Scientist: The target is a UPF0223 family protein from Lactobacillaceae: MKKENNNYEYPIDYDWSTEEITNIIKFYNVIEEAYEGGVDKNKLLSAYNDFRKIVPMKMDQNNLSKRFETESGYSIYKVIKAAQGATIEYIKF

The starting antibody Fv, numbered sequentially along each chain, is: VH: EVQLVESGGGLVQPGGSLRLSCAASGFTITYFDMHWVRQAPGKGLEWVGLIDPNDGRTIYDPKFQDRATISADNSKNTAYLQMNSLRAEDTAVYYCARQDFYDIDYWGQGTLVTVSS VL: DIQMTQSPSSLSASVGDRVTITCRASRDIDDNLNWYQQKPGKAPKVLIYYAKDLEEGVPSRFSGSGSGTDYTLTISSLQPEDFATYYCLQNVTNVATFGQGTKVEIK

Here is the predicted structure of the unmutated complex.
Amino acid sequence: MKKENNNYEYPIDYDWSTEEITNIIKFYNVIEEAYEGGVDKNKLLSAYNDFRKIVPMKMDQNNLSKRFETESGYSIYKVIKAAQGATIEYIKF
Amino acid sequence: EVQLVESGGGLVQPGGSLRLSCAASGFTITYFDMHWVRQAPGKGLEWVGLIDPNDGRTIYDPKFQDRATISADNSKNTAYLQMNSLRAEDTAVYYCARQDFYDIDYWGQGTLVTVSS
Amino acid sequence: DIQMTQSPSSLSASVGDRVTITCRASRDIDDNLNWYQQKPGKAPKVLIYYAKDLEEGVPSRFSGSGSGTDYTLTISSLQPEDFATYYCLQNVTNVATFGQGTKVEIK
């Protein structure tokens, strides 16, 4: 599935349900928001928790994250880590 | 400021139990996996297990599976380790730590448990 | 279960030396490997995640390499603050396993 404007593909497992895919894309979208204009910290962390429920195995989480970074140039790790340390409600890269 | 503070260590007799607490501040534990790792004096790091406090899911190293219980109280932002049937080999510093997306990035300073008669 | 074999168990080195530490996994871990530094009396500190990516604030003299079952931590020019014990960690399945550790000592 491709992101508009930057023309890269989101890592998707097409065995997921439509609802699962929607929530995974929502997670990728909040990571993109952090880089492209900023995102609310609580929105980011909520989407991360939804992602962890859908992708419970660490290997699968890491695989998706590496593939996403290869395509987008955006680090999920750095964004989540910044959200953890933020004293303000807004995360921007 | 992120802090993890372990407590509940001390001297325990063989066959006894330990119950350790890991009080977290500066973050909400429900967004991370919480780990327990121990280190015997002069020895390496040994993973005990984890909890995802968001849904209560736990995973243990098989060698501890039958005598360890990891739990969390989200209202207190605290994780716990209970271990039963202690032996001298269980003498160690016990660390709690949190894991974000990729790595265990923040560790407490540990609490020493000594198993001795 | 995935076993991690770390080598060497210890080494002696001088400031300025290039230091190489290896970890071998009992099966392919697809770069799901982290490196930690621990100084005496202190908790471990992460250096490298996902085999090769440098943790923020870690000096660029630290690097990770490898793939599959064989991974390497390199310190390009050893500094006085680098004398410590180093551990690799895998968590490919949710059961994490540390290597046995490598103690880096002053020659």

Colleague: Every structure and binding outcome here is a computed prediction, with no assay behind it.

Scientist: Suppose heavy-chain Y31T/N54A is introduced. What happens to binding?

Colleague: It is predicted to weaken. Y31 in CDR-H1 lies against target L45 and N49, and N54 in CDR-H2 also touches N49. Threonine instead contacts target Y48 and Q84, while alanine holds nothing steadily. Uncovering the L45 and N49 patch may be the cost.

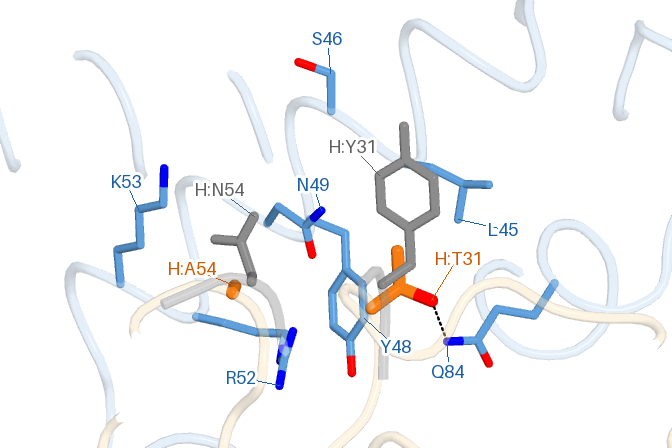
Heavy-chain Y31T/N54A near target L45, N49 and Q84, with old side chains gray, new ones orange and target residues blue. Each close-up shows one of several predicted models, with close polar atoms joined by dashes; the description keeps to bonds found in a majority of the models.

Scientist: Does heavy-chain Y31S with light-chain D31Y weaken or strengthen the association?

Colleague: It weakens it in the prediction. Serine keeps the backbone hydrogen bond to target R52 but loses the ring's packing on L45 and N49. The light-chain position makes no steady contact either way, which points toward the missing heavy-chain ring.

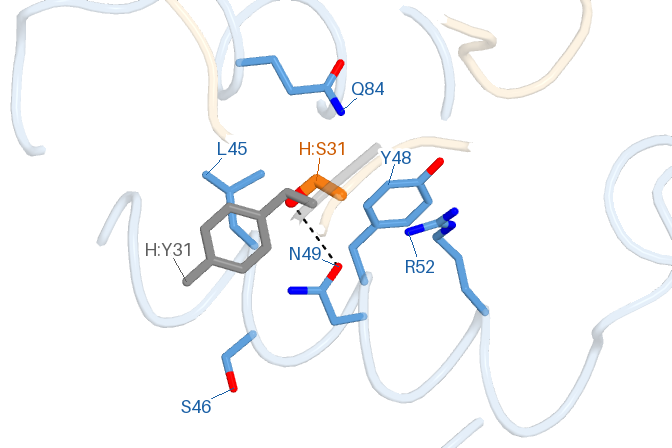
Heavy-chain Y31S beside target L45, N49 and R52.

Scientist: Briefly: light-chain Y49V/Y50L and binding?

Colleague: Little predicted effect. Framework Y49 loses its contact with target Y77, and position 50 in CDR-L2 goes from resting on target N62 and K66 to grazing N62. These rings seem dispensable here, so the starting design remains the reference.

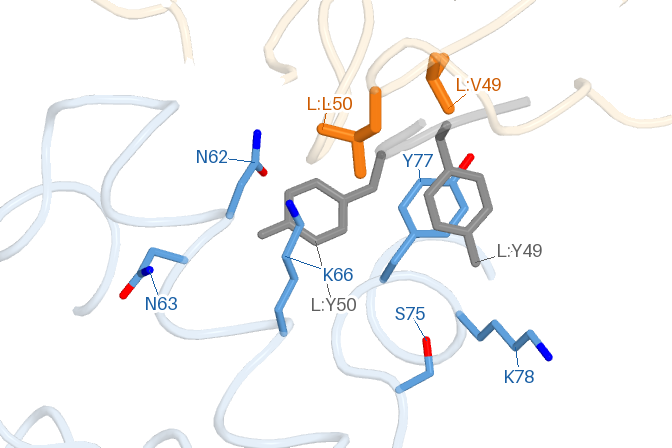
Light-chain Y49V/Y50L near target N62, K66 and Y77.

Scientist: Suppose we combine heavy-chain F101I and light-chain Y50W. What happens?

Colleague: Binding likely improves, and this mutant becomes the reference. F101 in CDR-H3 contacts target Y48, F51, Q61, S65 and I76. Isoleucine keeps Y48 and I76, adds Y77, I80 and K81, and its backbone hydrogen-bonds to K58 and Q84. Tryptophan lies against target K66 and Y77. A branched aliphatic group may suit this largely hydrophobic patch, though either replacement could contribute.

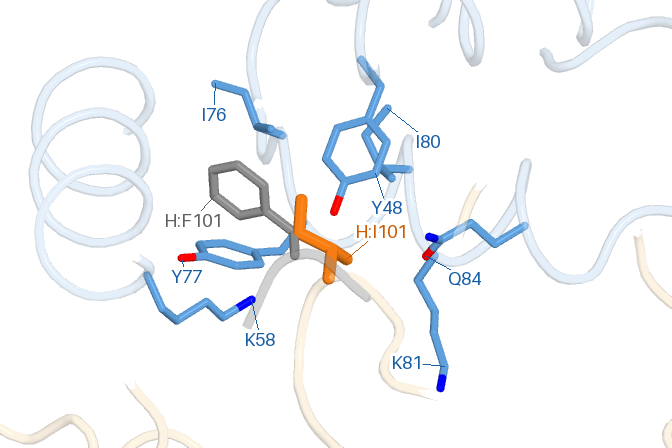
Heavy-chain F101I among target Y48, I76, Y77, I80 and K81.

Scientist: Does heavy-chain Q99R with light-chain N91D weaken or strengthen binding?

Colleague: The prediction is stronger binding, so both enter the reference. R99 in CDR-H3 packs against target K58, which glutamine only brushes, despite the like charges. D91 in CDR-L3 still scarcely reaches K58, while heavy-chain D33 regains a salt bridge to it. Nearby acids may offset the repulsion, but the contacts don't fully explain the gain.

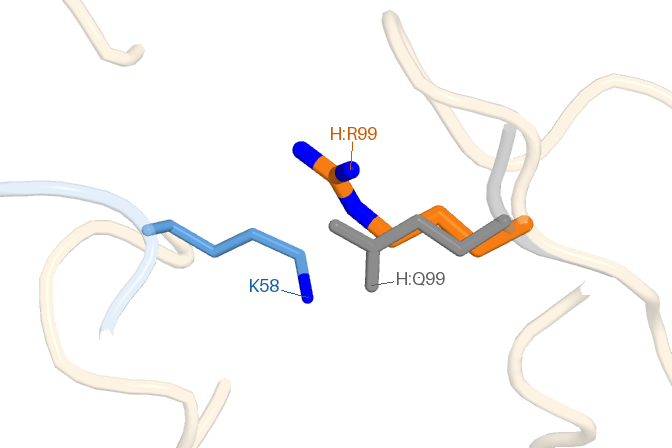
Heavy-chain Q99R beside target K58.

Scientist: Briefly: heavy-chain R57S with light-chain N94G?

Colleague: It greatly impairs predicted binding. N94 in CDR-L3 hydrogen-bonds to the backbone of target P56 and touches M57, and glycine does neither. Position 57 in CDR-H2 also loses its faint contact with P56. Releasing this target loop is a plausible cause.

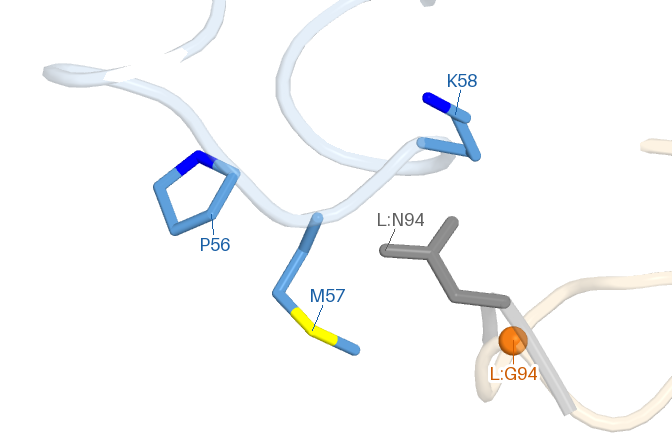
Light-chain N94G beside target P56, M57 and K58.

Scientist: What if heavy-chain N54R/Y102W is introduced?

Colleague: Binding probably weakens a great deal. Arginine still touches target N49 but lacks asparagine's hydrogen bond to it. In CDR-H3, tryptophan keeps tyrosine's contact with target Y77 and loses K81. Both side chains grow, yet each gives up an interaction.

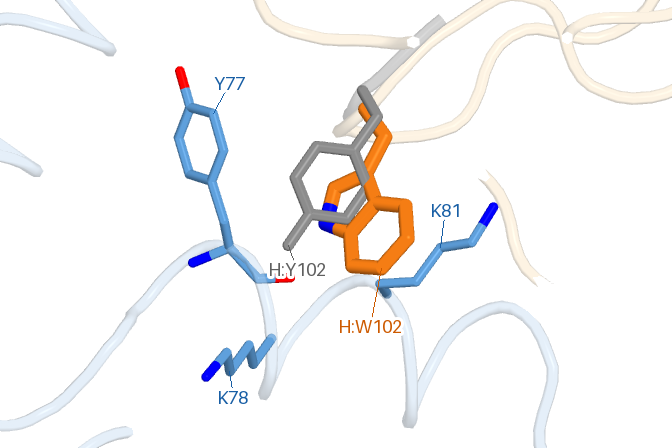
Heavy-chain Y102W near target Y77 and K81.

Scientist: Does heavy-chain Y31R with light-chain D91S weaken or strengthen the association?

Colleague: It weakens it sharply in the model, and the pose shifts. Arginine keeps target L45 but leaves N49, and its backbone bonds to R52 instead of Q84. S91 gains a backbone hydrogen bond to target N62. Adding a positive charge and removing a negative one may both be unwelcome on this basic surface.

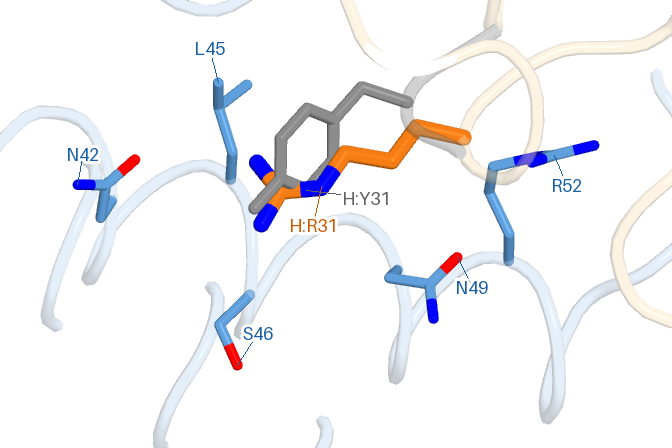
Heavy-chain Y31R near target L45, N49 and R52.

Scientist: Briefly: heavy-chain R99L/D100E?

Colleague: Predicted binding is much poorer. Leucine only skims target K58, where arginine packs. Glutamate touches target K81 and Q84 but loses aspartate's salt bridge to K81. The charge is unchanged at 100, so its placement may matter.

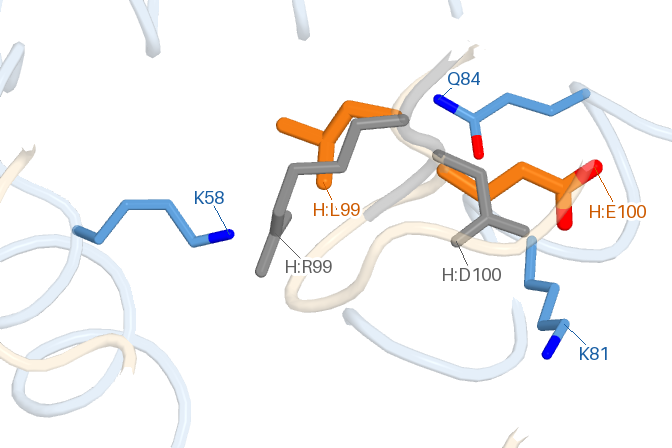
Heavy-chain R99L/D100E near target K58, K81 and Q84.

Scientist: Suppose heavy-chain R57L goes in with light-chain D91W. What happens?

Colleague: The predicted outcome is far worse, and the complex has no reliable arrangement. The original residues only graze target P56 and K58, respectively. Tryptophan might crowd K58, but there are no trustworthy new contacts to support that.

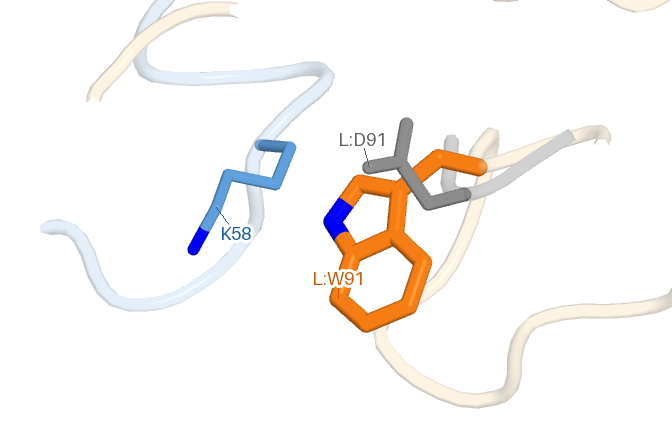
Light-chain D91W near target K58, with the mutant laid onto the reference's pose.

Scientist: Does heavy-chain I101L with light-chain T93D weaken or strengthen binding?

Colleague: It is expected to weaken it greatly. Leucine contacts target Q61 and I76, abandoning isoleucine's Y48, Y77, I80 and K81 and the backbone bond to Q84. Position 93 in CDR-L3 touches target M57 either way. That suggests shape matters at 101, although an acid beside methionine could also cost something.

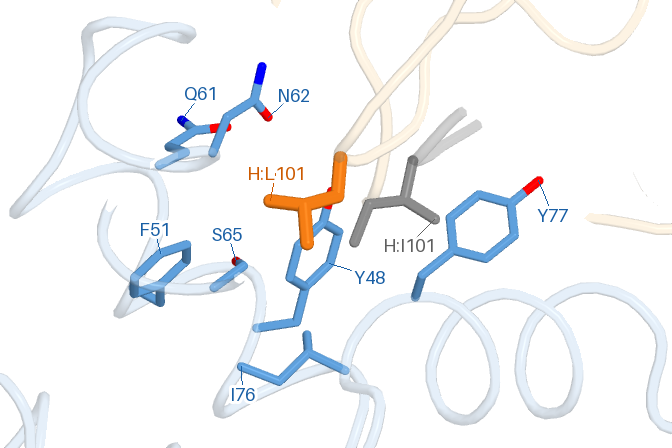
Heavy-chain I101L near target Y48, Q61, I76 and Y77.

Scientist: Briefly: heavy-chain D52S/Y102S?

Colleague: It improves predicted binding and becomes the reference. In CDR-H2, a salt bridge to target R52 becomes a serine hydrogen bond. S102 keeps target K81 and leaves Y77. Meanwhile heavy-chain N54 gains a bond to the backbone of target N49, and heavy-chain R57 settles against target P56. Smaller side chains may let the loops seat better, since their own contacts don't explain the gain.

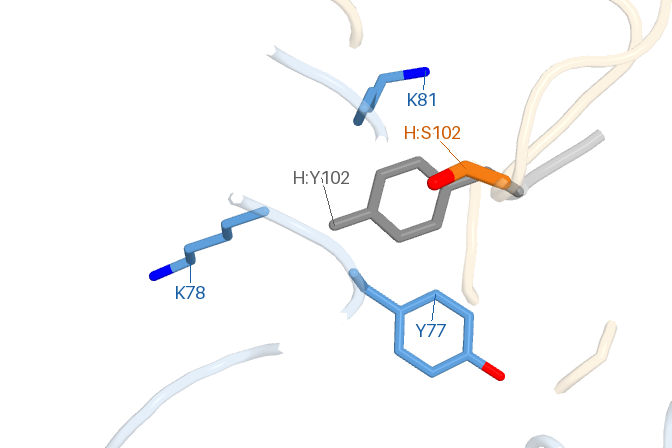
Heavy-chain Y102S near target Y77 and K81.

Scientist: What happens with heavy-chain R57K/R98V?

Colleague: Binding likely becomes much weaker, with a shifted pose. Lysine keeps the charge but loses arginine's contact with target P56. Position 98 in CDR-H3 hardly reaches target Q84 before or after. Heavy-chain T30 and Y31 lose backbone bonds to the target, so the arginines may help position the loops.

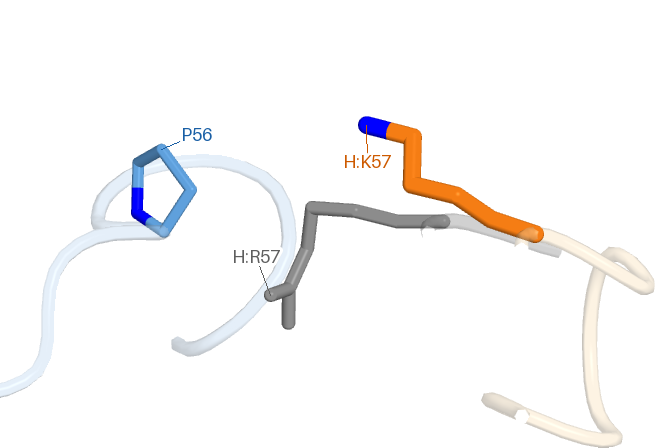
Heavy-chain R57K near target P56.

Scientist: Does light-chain N32H/W50I weaken or strengthen the association?

Colleague: Neither, by the prediction. Histidine in CDR-L1 keeps the hydrogen bond to target N62 but drops the one to K58. Isoleucine retains tryptophan's contact with target Y77 and loses N62. A salt bridge that light-chain D91 makes to target K58 in the reference also goes. This region seems forgiving.

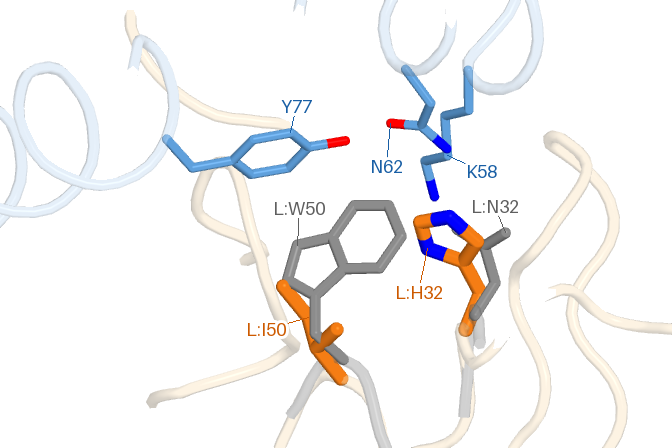
Light-chain N32H/W50I near target K58, N62 and Y77.

Scientist: Briefly: light-chain W50S/V92W?

Colleague: No clear predicted effect, so the reference stays. Serine gives up target N62 and Y77, while tryptophan in CDR-L3 packs against target M59, which valine only brushes. The two may cancel, or neither contact may count for much.

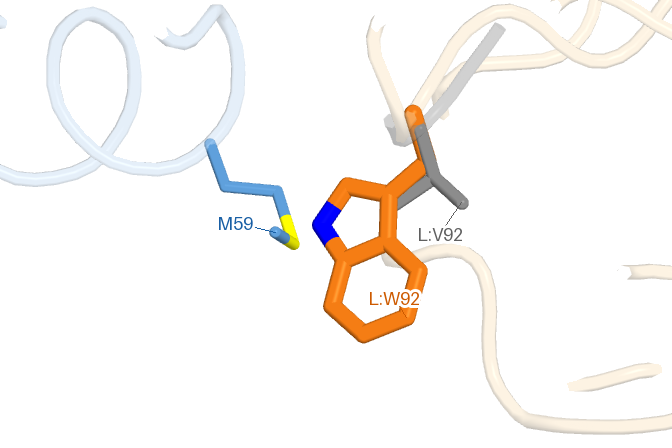
Light-chain V92W beside target M59.

Scientist: Suppose heavy-chain D100S/S102G is introduced. What happens?

Colleague: Binding probably drops steeply. S100 reduces the salt bridge with target K81 to a hydrogen bond and leaves Q84. G102 loses K81 and may loosen the loop. Heavy-chain D105 picks up a salt bridge to K81, apparently without compensating.

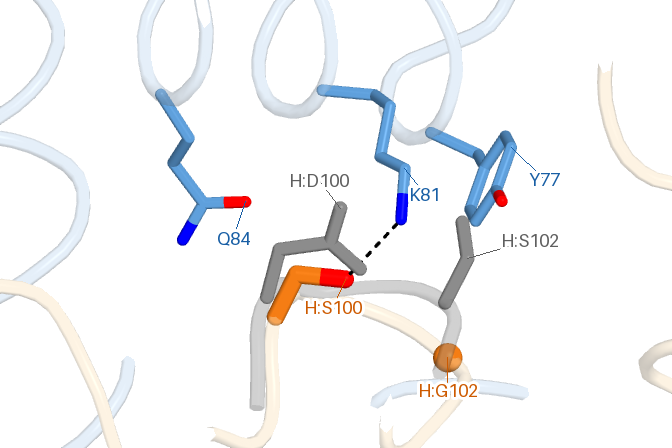
Heavy-chain D100S/S102G near target Y77, K81 and Q84.

Scientist: Does heavy-chain R98I/I101V weaken or strengthen binding?

Colleague: It weakens it greatly in the prediction, and the pose moves. I98 gains packing on target Q84, but V101 keeps only Y48 and I80 of its four packing partners and loses the backbone bond to Q84. Valine may be too short, though losing R98 could also unsettle the loop.

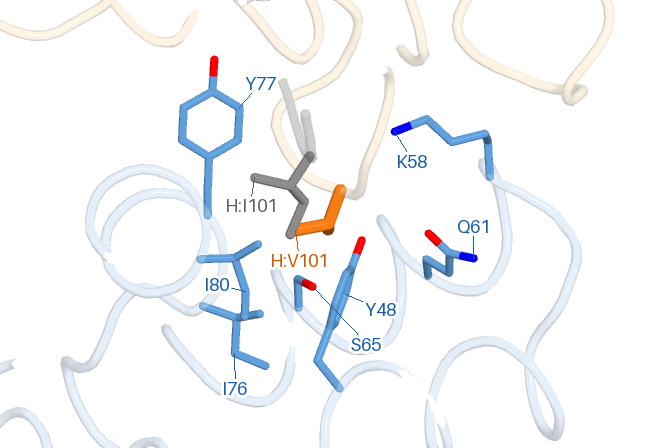
Heavy-chain I101V near target Y48, Y77 and I80.

Scientist: Briefly: heavy-chain Y31F/D100L?

Colleague: Predicted binding is far poorer. Phenylalanine keeps target L45 and the backbone bond to Q84 but loses N49. Leucine touches Q84 yet cannot form a salt bridge with target K81. Both replacements remove polar groups that may suit these partners.

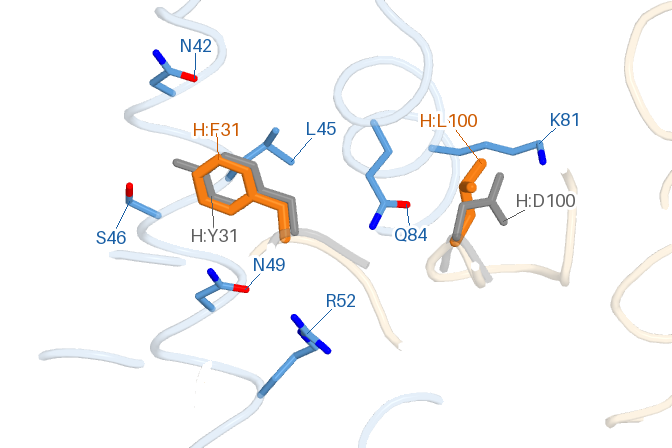
Heavy-chain Y31F/D100L near target L45, N49, K81 and Q84.

Scientist: Which design is best overall?

Colleague: The one with heavy-chain D52S/Q99R/F101I/Y102S and light-chain Y50W/N91D. It has a confidently modelled interface and is predicted to bind far better than the starting design: VH: EVQLVESGGGLVQPGGSLRLSCAASGFTITYFDMHWVRQAPGKGLEWVGLISPNDGRTIYDPKFQDRATISADNSKNTAYLQMNSLRAEDTAVYYCARRDISDIDYWGQGTLVTVSS VL: DIQMTQSPSSLSASVGDRVTITCRASRDIDDNLNWYQQKPGKAPKVLIYWAKDLEEGVPSRFSGSGSGTDYTLTISSLQPEDFATYYCLQDVTNVATFGQGTKVEIK

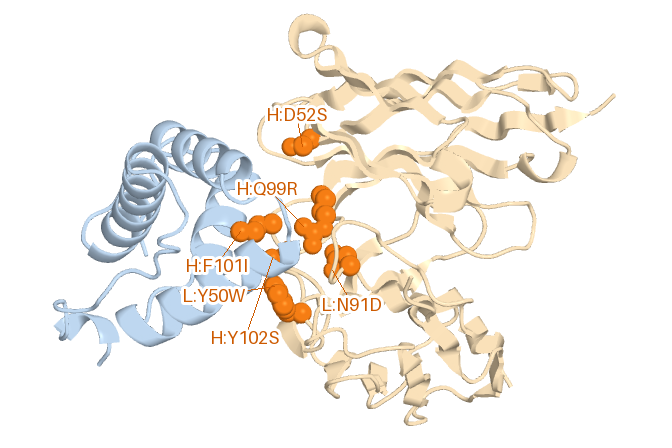
The final complex, target pale blue and binder pale orange, with side chains that differ from the start as orange spheres.

Scientist: What does this target want from a binder?

Colleague: The predictions favor a well-fitted hydrophobic side chain with polar and acidic groups around it, though paired replacements leave individual credit uncertain. Heavy-chain I101 fits against target Y48, Y77, I80 and K81. Heavy-chain D100 and D103 and light-chain E55 pair with target K81, heavy-chain D33 with target R52, and light-chain D91 with target K58. Heavy-chain Y31 and N54 cover target L45 and N49, while light-chain N94 and heavy-chain R57 hold the target loop around P56.

Small serines are favored at heavy-chain 52 and 102, and light-chain 50 accepts varied side chains. The predictions argue against replacing heavy-chain Y31, D100 or the arginines at 57, 98 and 99, and against removing light-chain N94 or D91. Even conservative swaps deserve caution: the mutants with leucine or valine at heavy-chain 101, glutamate at 100 or lysine at 57 all fare far worse.